The starting design is an 88-residue minibinder that lays one of its strands alongside a strand of its target, the C-type lectin domain of mouse killer cell lectin-like receptor subfamily B member 1F.

Target sequence: HWNKCLFVSQISRPWAEGRDACSMEDAILLLIENKEELRFVQNLIKGKEQLFFIGLKYVQKEKIWKWIDGSILNPNLLRITGKDKENSCAIISHTEVFSDSCSSDNHWICQ

Starting binder sequence: MRRVVLALEAGDGYIVLYAVEEGGERYDLMVSPSDLDSDEDLSEAIRRLAADPRVRRYVLRMLEELEAEYEVEFEEEARRLVDLVRAQ

The predicted pose of the binder on its target:
Amino acid sequence: HWNKCLFVSQISRPWAEGRDACSMEDAILLLIENKEELRFVQNLIKGKEQLFFIGLKYVQKEKIWKWIDGSILNPNLLRITGKDKENSCAIISHTEVFSDSCSSDNHWICQ
Amino acid sequence: MRRVVLALEAGDGYIVLYAVEEGGERYDLMVSPSDLDSDEDLSEAIRRLAADPRVRRYVLRMLEELEAEYEVEFEEEARRLVDLVRAQ
Repeated sequence: HWNKCLFVSQISRPWAEGRDACSMEDAILLLIENKEELRFVQNLIKGKEQLFFIGLKYVQKEKIWKWIDGSILNPNLLRITGKDKENSCAIISHTEVFSDSCSSDNHWICQ
Repeated sequence: MRRVVLALEAGDGYIVLYAVEEGGERYDLMVSPSDLDSDEDLSEAIRRLAADPRVRRYVLRMLEELEAEYEVEFEEEARRLVDLVRAQ
């Protein structure tokens, strides 16, 4: 099922700038749809010091995490460590997915 | 002028386009899932990548940026990808 090319940013920027950068390549921020995809991405970034924004953002109005395609995060897929606050975006590391401010500078992955 | 080598790495279910600066630091640029373990050879994978419009656009832009700052050299497989991308 996984047949997407991933493009890894070489710079750090806020989430919205990463989203816009993906769009310039006719891509979107990474969506993770199942455990196999999660493992693949985490293995890809194993050993890297950087953290990467993905296409998952906290929607304060609804008090839920949503992927940028509008789907709701399935808690059985992954759990997000950290606080659920306005302006929170998900970052992925080798072992976990964390919440961080969408205004923090992080790398990102486009698909 | 500083040198960088562009290369492709194949294995473990993926292909990685990466750059290595003089001094040894490696930067992964693009990663694609791959069926190389299931009989897709590297030449087929390179043609598939070169045929993807997003890959072509990314590779051309990335090369322009690198060539402005570095003397860019290519390992064989990366050269083949670039040649195919430029031929379009």

On the binder's third strand, L29 and V31 form backbone hydrogen bonds with target V8 and L6. Binder Y14 and V31 lean against target F40, while binder M30, R54 and Y58 gather around target F7. Salt bridges link binder D28, R57 and R61 to target K48, D26 and E25, respectively. All structures here are computed, and every effect on binding is a prediction rather than a measurement.

Trial 1 makes a substitution in the binder's second helix. Once M62R is introduced, the predicted interaction with the target strengthens. Neither methionine nor arginine holds a lasting contact here, so the contacts don't explain the gain. M62R stays in the working design, the best version so far and the base for each new trial.

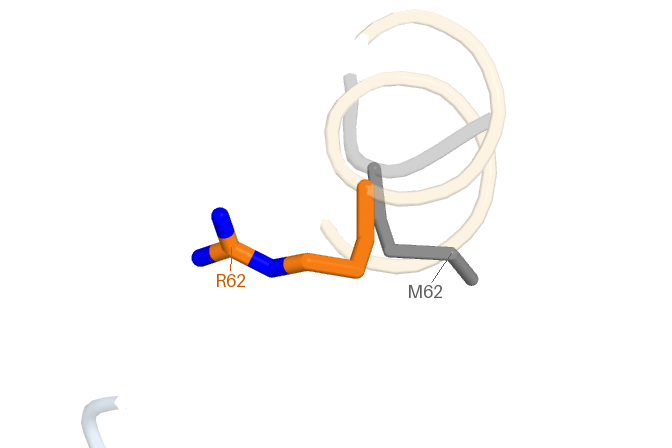
M62R, with the old side chain in gray and the new one in orange; target residues, blue in close-ups, are too distant to be drawn here. The close-ups each come from a single predicted structure, whose polar contacts are dashed; only those that persist from model to model count as bonds in the text.

Trial 2 pairs M30E in the third strand with Y58F in the second helix. The modelled interface after these substitutions is far less stable, and the binder no longer has a reliable placement. Binder M30 had rested against target C5 and F7, and binder Y58 against target F7 and E25. Putting a charged glutamate on that nonpolar C5 and F7 patch could be costly, though this trial alone cannot separate the substitutions. Neither is kept.

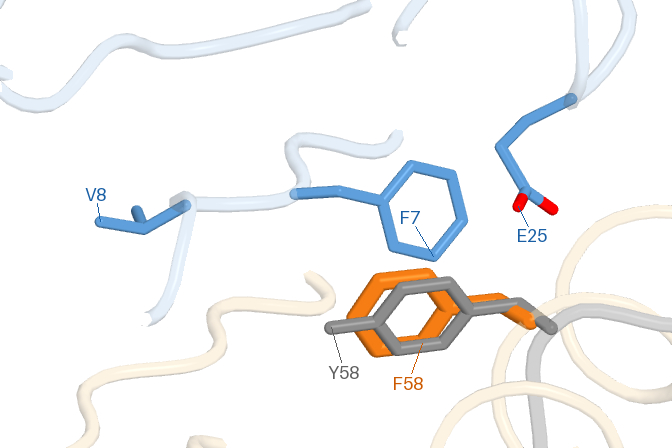
Y58F, shown with target F7, V8 and E25.

Trial 3 changes the third strand. Swap in L29S and V31L, and the design ends up a weaker binder in the prediction. The backbone hydrogen bonds survive, but the small serine gives up the packing against target Q10, which binder R62 now meets. Leucine at 31 keeps target L44 and loses F40. Strand pairing seems to need well-fitted side chains too, and the pair is dropped.

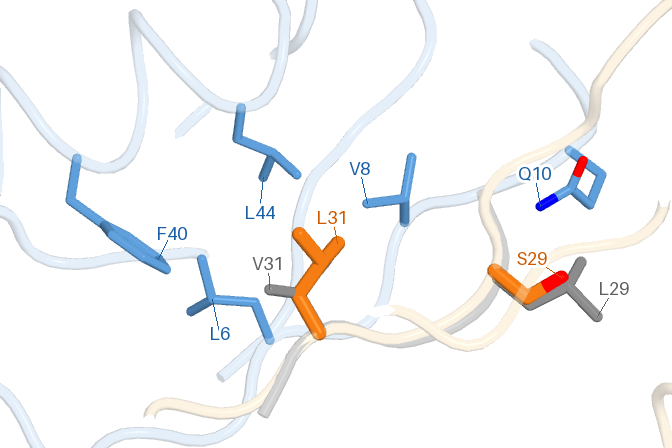
V31L and L29S, with target L6, V8, Q10, F40 and L44.

Trial 4 puts Y27F and S32W on the same strand. Here's what they do to this binder: they lower its predicted affinity. Without its hydroxyl, residue 27 stops grazing target Q10, and binder D28 loses a backbone hydrogen bond to that residue. Tryptophan settles against target C5, which serine only brushed, but the added contact apparently isn't enough. Both substitutions are discarded.

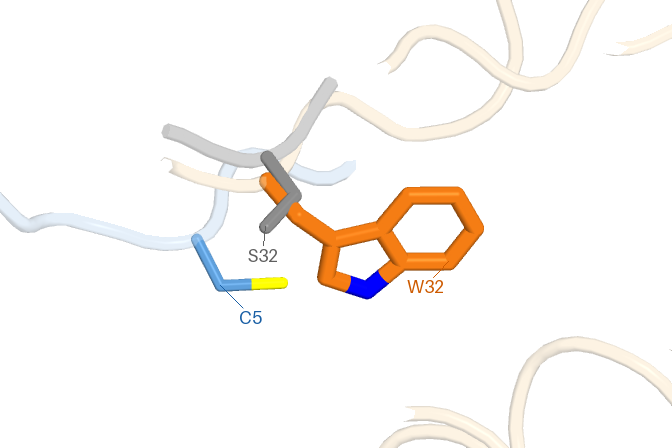
S32W, shown with target C5.

In trial 5, the D28P substitution in the third strand boosts predicted affinity for the target. Aspartate had a salt bridge to target K48 and a backbone hydrogen bond to Q10, and proline trades them for nonpolar contact with target L44. Its neighbors gain as well: binder R26 makes a backbone hydrogen bond to target K48, while binder Y27 meets target V8 and hydrogen-bonds to the backbone of S9. Proline restricts the backbone, and may hold this stretch in a shape that fits better. D28P joins the working design.

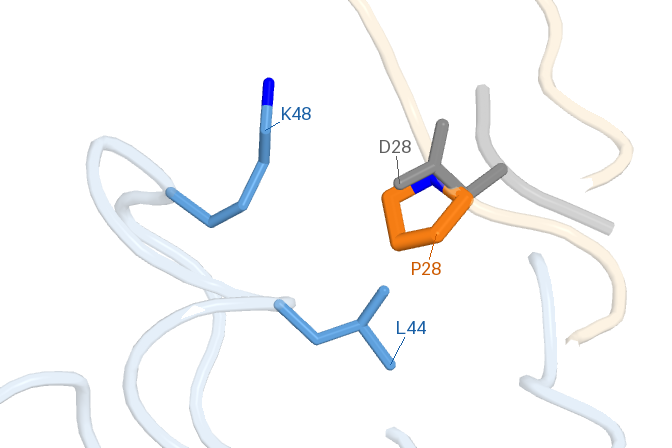
D28P, shown with target L44 and K48.

Trial 6 changes the second strand and second helix. With Y14A and R57T, the binder is expected to bind less tightly. Alanine still touches target F40, but threonine exchanges the salt bridge to target D26 for a glancing contact with target E25. Binder P33 also loses target K4, while binder R61 gains a hydrogen bond to the backbone of target M24. The missing charge pair is a plausible cost, though the smaller residue at 14 may contribute. The working design stands.

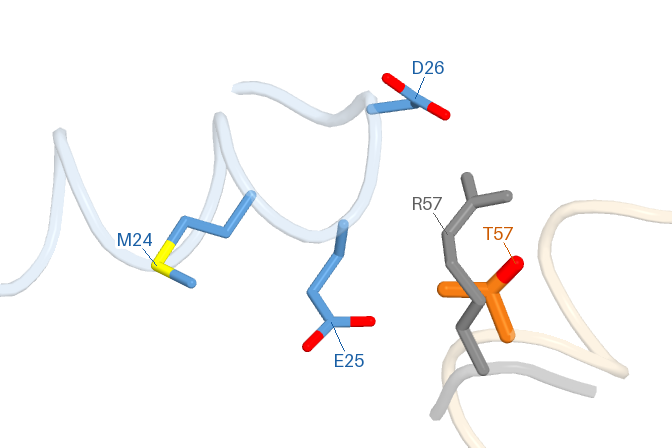
R57T, with target M24, E25 and D26.

Trial 7 combines G11Y in the first strand with D41E in a loop. Once they are introduced, the computed interaction strengthens. Neither position has a persistent target contact before or after, and binder R62 even loses a hydrogen bond it had been making to target Q10. The contacts offer no explanation, and neither substitution can be credited alone. Both are carried forward with M62R and D28P.

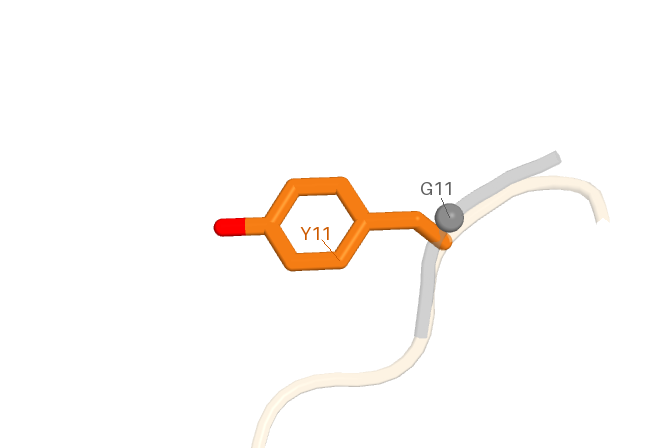
G11Y, with no target residue near enough to be drawn.

Trial 8 brings V16E to the second strand and S32W to the third. The modelled interface after this pair is less stable. Binder V16 had no regular target contact, whereas glutamate just reaches target L44. Tryptophan again lies against target C5, and binder P28 picks up target V8. A charge beside a leucine may be unfavorable, or the bulky ring may fit poorly. Both are left behind.

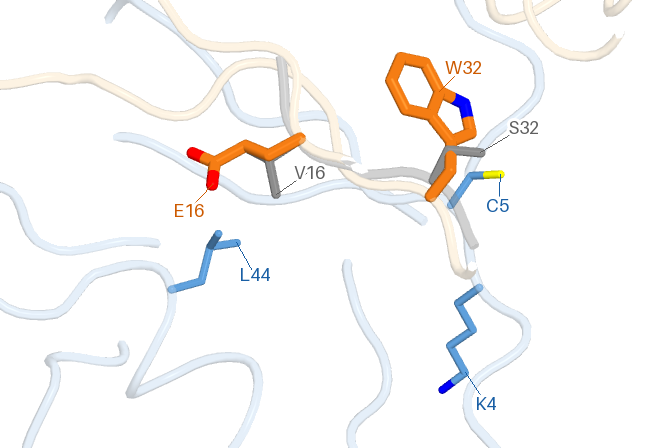
S32W and V16E, with target K4, C5 and L44.

Trial 9 alters the third strand and the loop before it. Swap in R26P and P28D, and the result is a weaker predicted binder. Aspartate recovers its links to target K48 and Q10, and binder M30 gains target C5. However, position 26 loses its backbone hydrogen bond to target K48, and binder Y27 lets go of target V8 and S9. This largely reverses the changes seen with D28P, suggesting that the seating of this stretch matters more than the aspartate's salt bridge. The working design keeps R26 and P28.

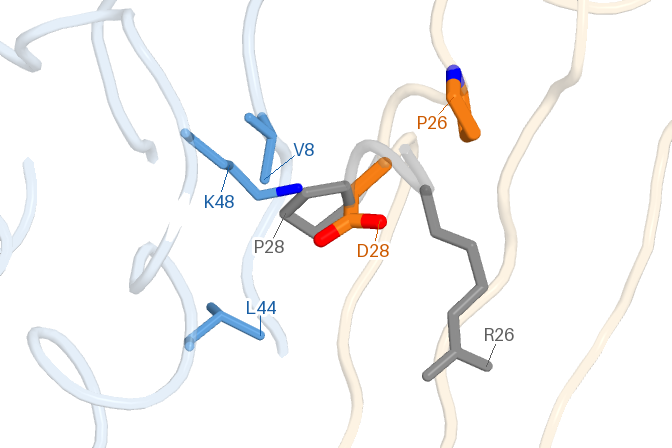
P28D and R26P, with target V8, L44 and K48.

Trial 10 takes V16E alone. Here's what it does: it lowers computed affinity. Glutamate again skims target L44, and binder V31 loses its packing against target L6, although binder R62 regains its hydrogen bond to target Q10. So V16E is unfavorable even without S32W, perhaps because it replaces a good strand-forming residue with a charge at the edge of a hydrophobic patch. Valine stays.

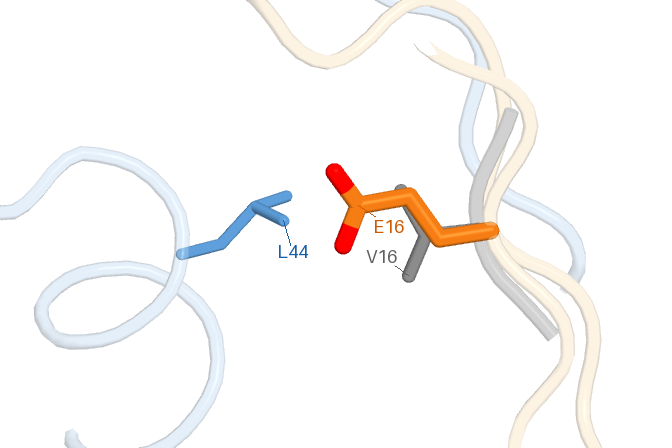
V16E, shown with target L44.

In trial 11, the R54F substitution in the second helix severely compromises predicted affinity. Arginine lay against target F7 and D26 and hydrogen-bonded to the backbone of Q111, while phenylalanine retains only the D26 contact. The losses spread, with binder Y27, V31 and P33 giving up packing against target F52, L6 and W2, respectively. Arginine's long stem and polar tip probably help seat the whole binder in a way that a rigid nonpolar ring cannot. R54 is retained.

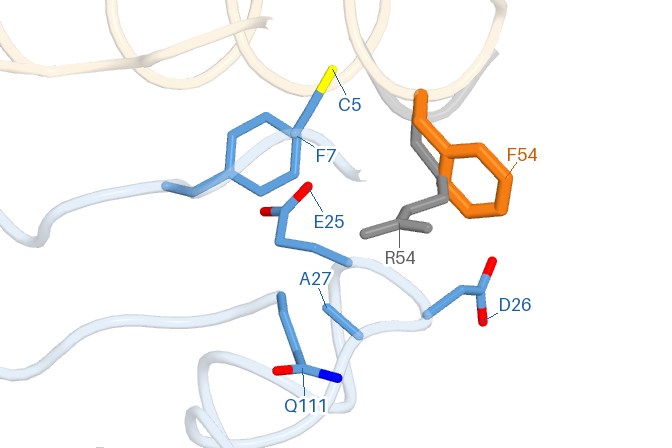
R54F, with target C5, F7, E25, D26, A27 and Q111.

Trial 12 returns to the second strand. With Y14W, the binder is expected to bind much less tightly. Tryptophan keeps tyrosine's contact with target F40 and adds target W2, but binder V31 no longer presses against target L6. The larger ring may nudge the adjacent strand out of its best fit, and the substitution is dropped.

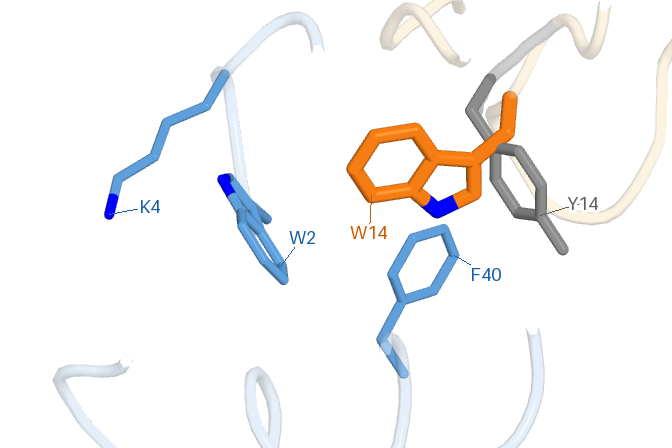
Y14W, with target W2, K4 and F40.

Trial 13 joins Y14F with P28E. Once they are introduced, the predicted interaction weakens sharply. Phenylalanine still meets target F40. Glutamate behaves as aspartate did at 28, bonding to target Q10 and K48 in place of proline's contact with L44. Binder M30 gains target C5, but binder R26 loses its bond to target K48, and binder Y27 loses V8 and F52 on the target. Removing proline again seems to unsettle this stretch, although the missing hydroxyl at 14 may also matter. Neither change is adopted.

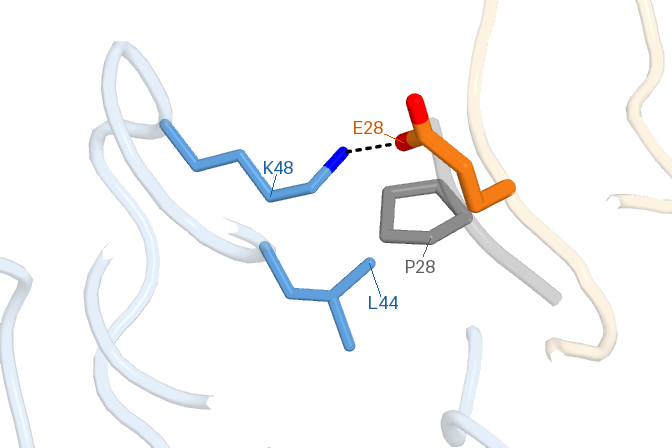
P28E, shown with target L44 and K48.

Trial 14 is Y14M alone. The computed interface after this substitution is far less stable. Like tryptophan, methionine touches target W2 as well as F40, but this time binder P33 loses target W2 and binder Y27 loses target H107. Every replacement at 14 has kept the F40 contact, so that contact alone doesn't explain the preference for tyrosine. Its particular shape may matter, and it remains in the working design.

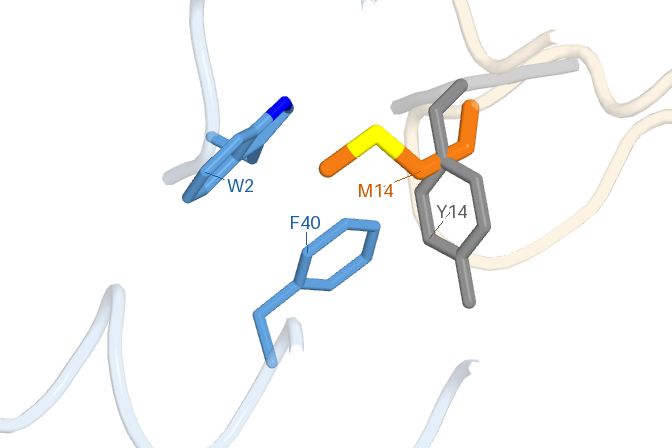
Y14M, shown with target W2 and F40.

Trial 15 moves to the second helix. Swap in P53A, and the binder is predicted to bind much like the working design. Neither residue makes sustained contact with the target. Neighboring binder R54 loses its hydrogen bond to the backbone of target Q111, which suggests that this bond alone doesn't account for arginine's value there. With no clear gain, P53 stays.

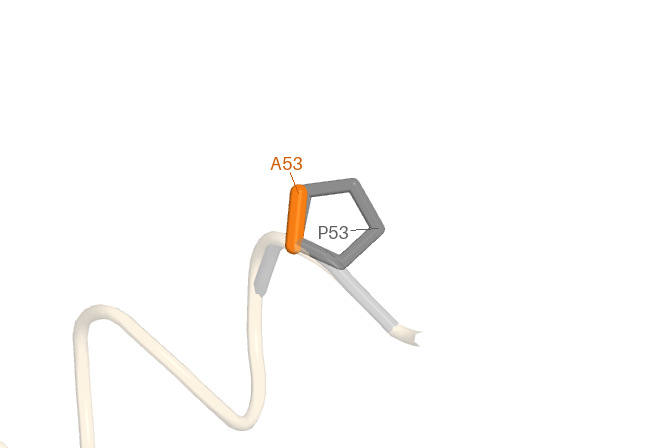
P53A, with no target residue close enough to be shown.

Trial 16 takes Y58F by itself. Here's what it does to this binder: it leaves predicted affinity about the same. The ring still rests against target F7 and E25, and only the hydrogen bond to the backbone of target V8 disappears. The ring therefore seems to be the useful part, which points to M30E as the likelier cause of the large loss in trial 2. The working design keeps Y58.

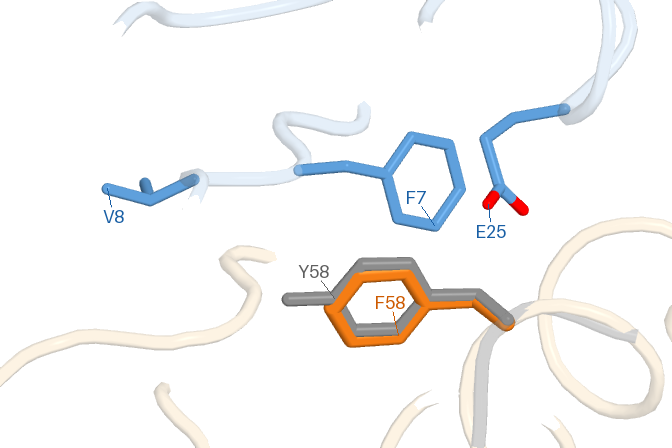
Y58F, with target F7, V8 and E25.

In trial 17, the E25L substitution in the binder's loop before the third strand compromises predicted affinity. Binder E25 formed a salt bridge with target K48, which leucine merely brushes. Binder Y27 also loses its packing against target F52 and H107, and binder P33 loses target W2. The charge pair plausibly anchors the loop and helps position the strand that follows, so glutamate is kept.

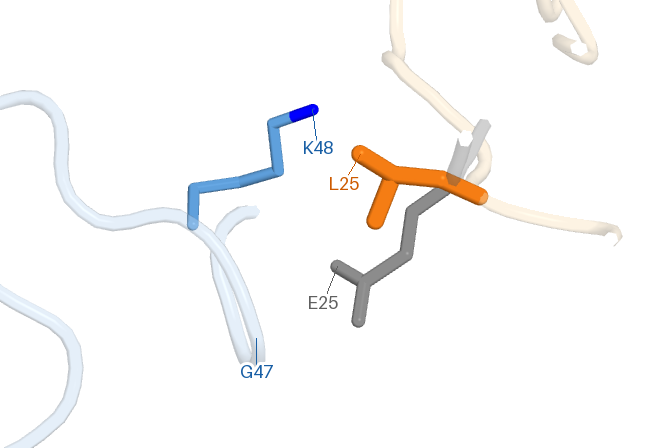
Binder E25L, shown with target G47 and K48.

The best design overall is the one from trial 7. It carries G11Y, D28P, D41E and M62R, and is predicted to bind far better than the starting design, with a confidently modelled interface.

Final binder sequence: MRRVVLALEAYDGYIVLYAVEEGGERYPLMVSPSDLDSDEELSEAIRRLAADPRVRRYVLRRLEELEAEYEVEFEEEARRLVDLVRAQ

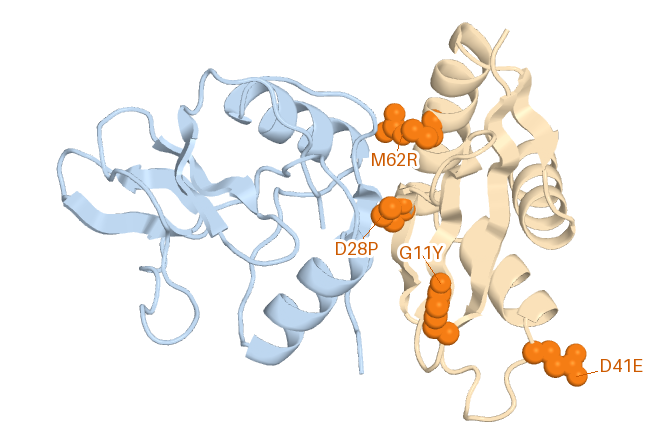
The whole final complex, with the target in pale blue, the binder in pale orange and side chains that differ from the start as orange spheres.

For this target, the predictions favor a binder strand that pairs with target L6 and V8 and carries well-fitted nonpolar side chains: L29 against target Q10, M30 against F7, V31 against L6, F40 and L44, and P33 against the target's W2 to C5 stretch. They favor proline at binder position 28, beside a Y27 that reaches target V8, S9, F52 and H107, and tyrosine at 14 over target F40. On the second helix, they favor arginine at 54 and an aromatic ring at 58, where tyrosine and phenylalanine do about equally well.

Around that core, the favored design matches charges, with binder E25 facing target K48 and binder R57 and R61 facing target D26 and E25. Binder R62 and the Y11 and E41 pair are also favored, for reasons the contacts don't reveal. On the binder, the predictions argue against acids at 16, 28 and probably 30, leucine at 25, phenylalanine at 54, and tryptophan or methionine at 14. Several of those substitutions gain a contact of their own while contacts elsewhere slip away, so a change is best judged across the whole interface.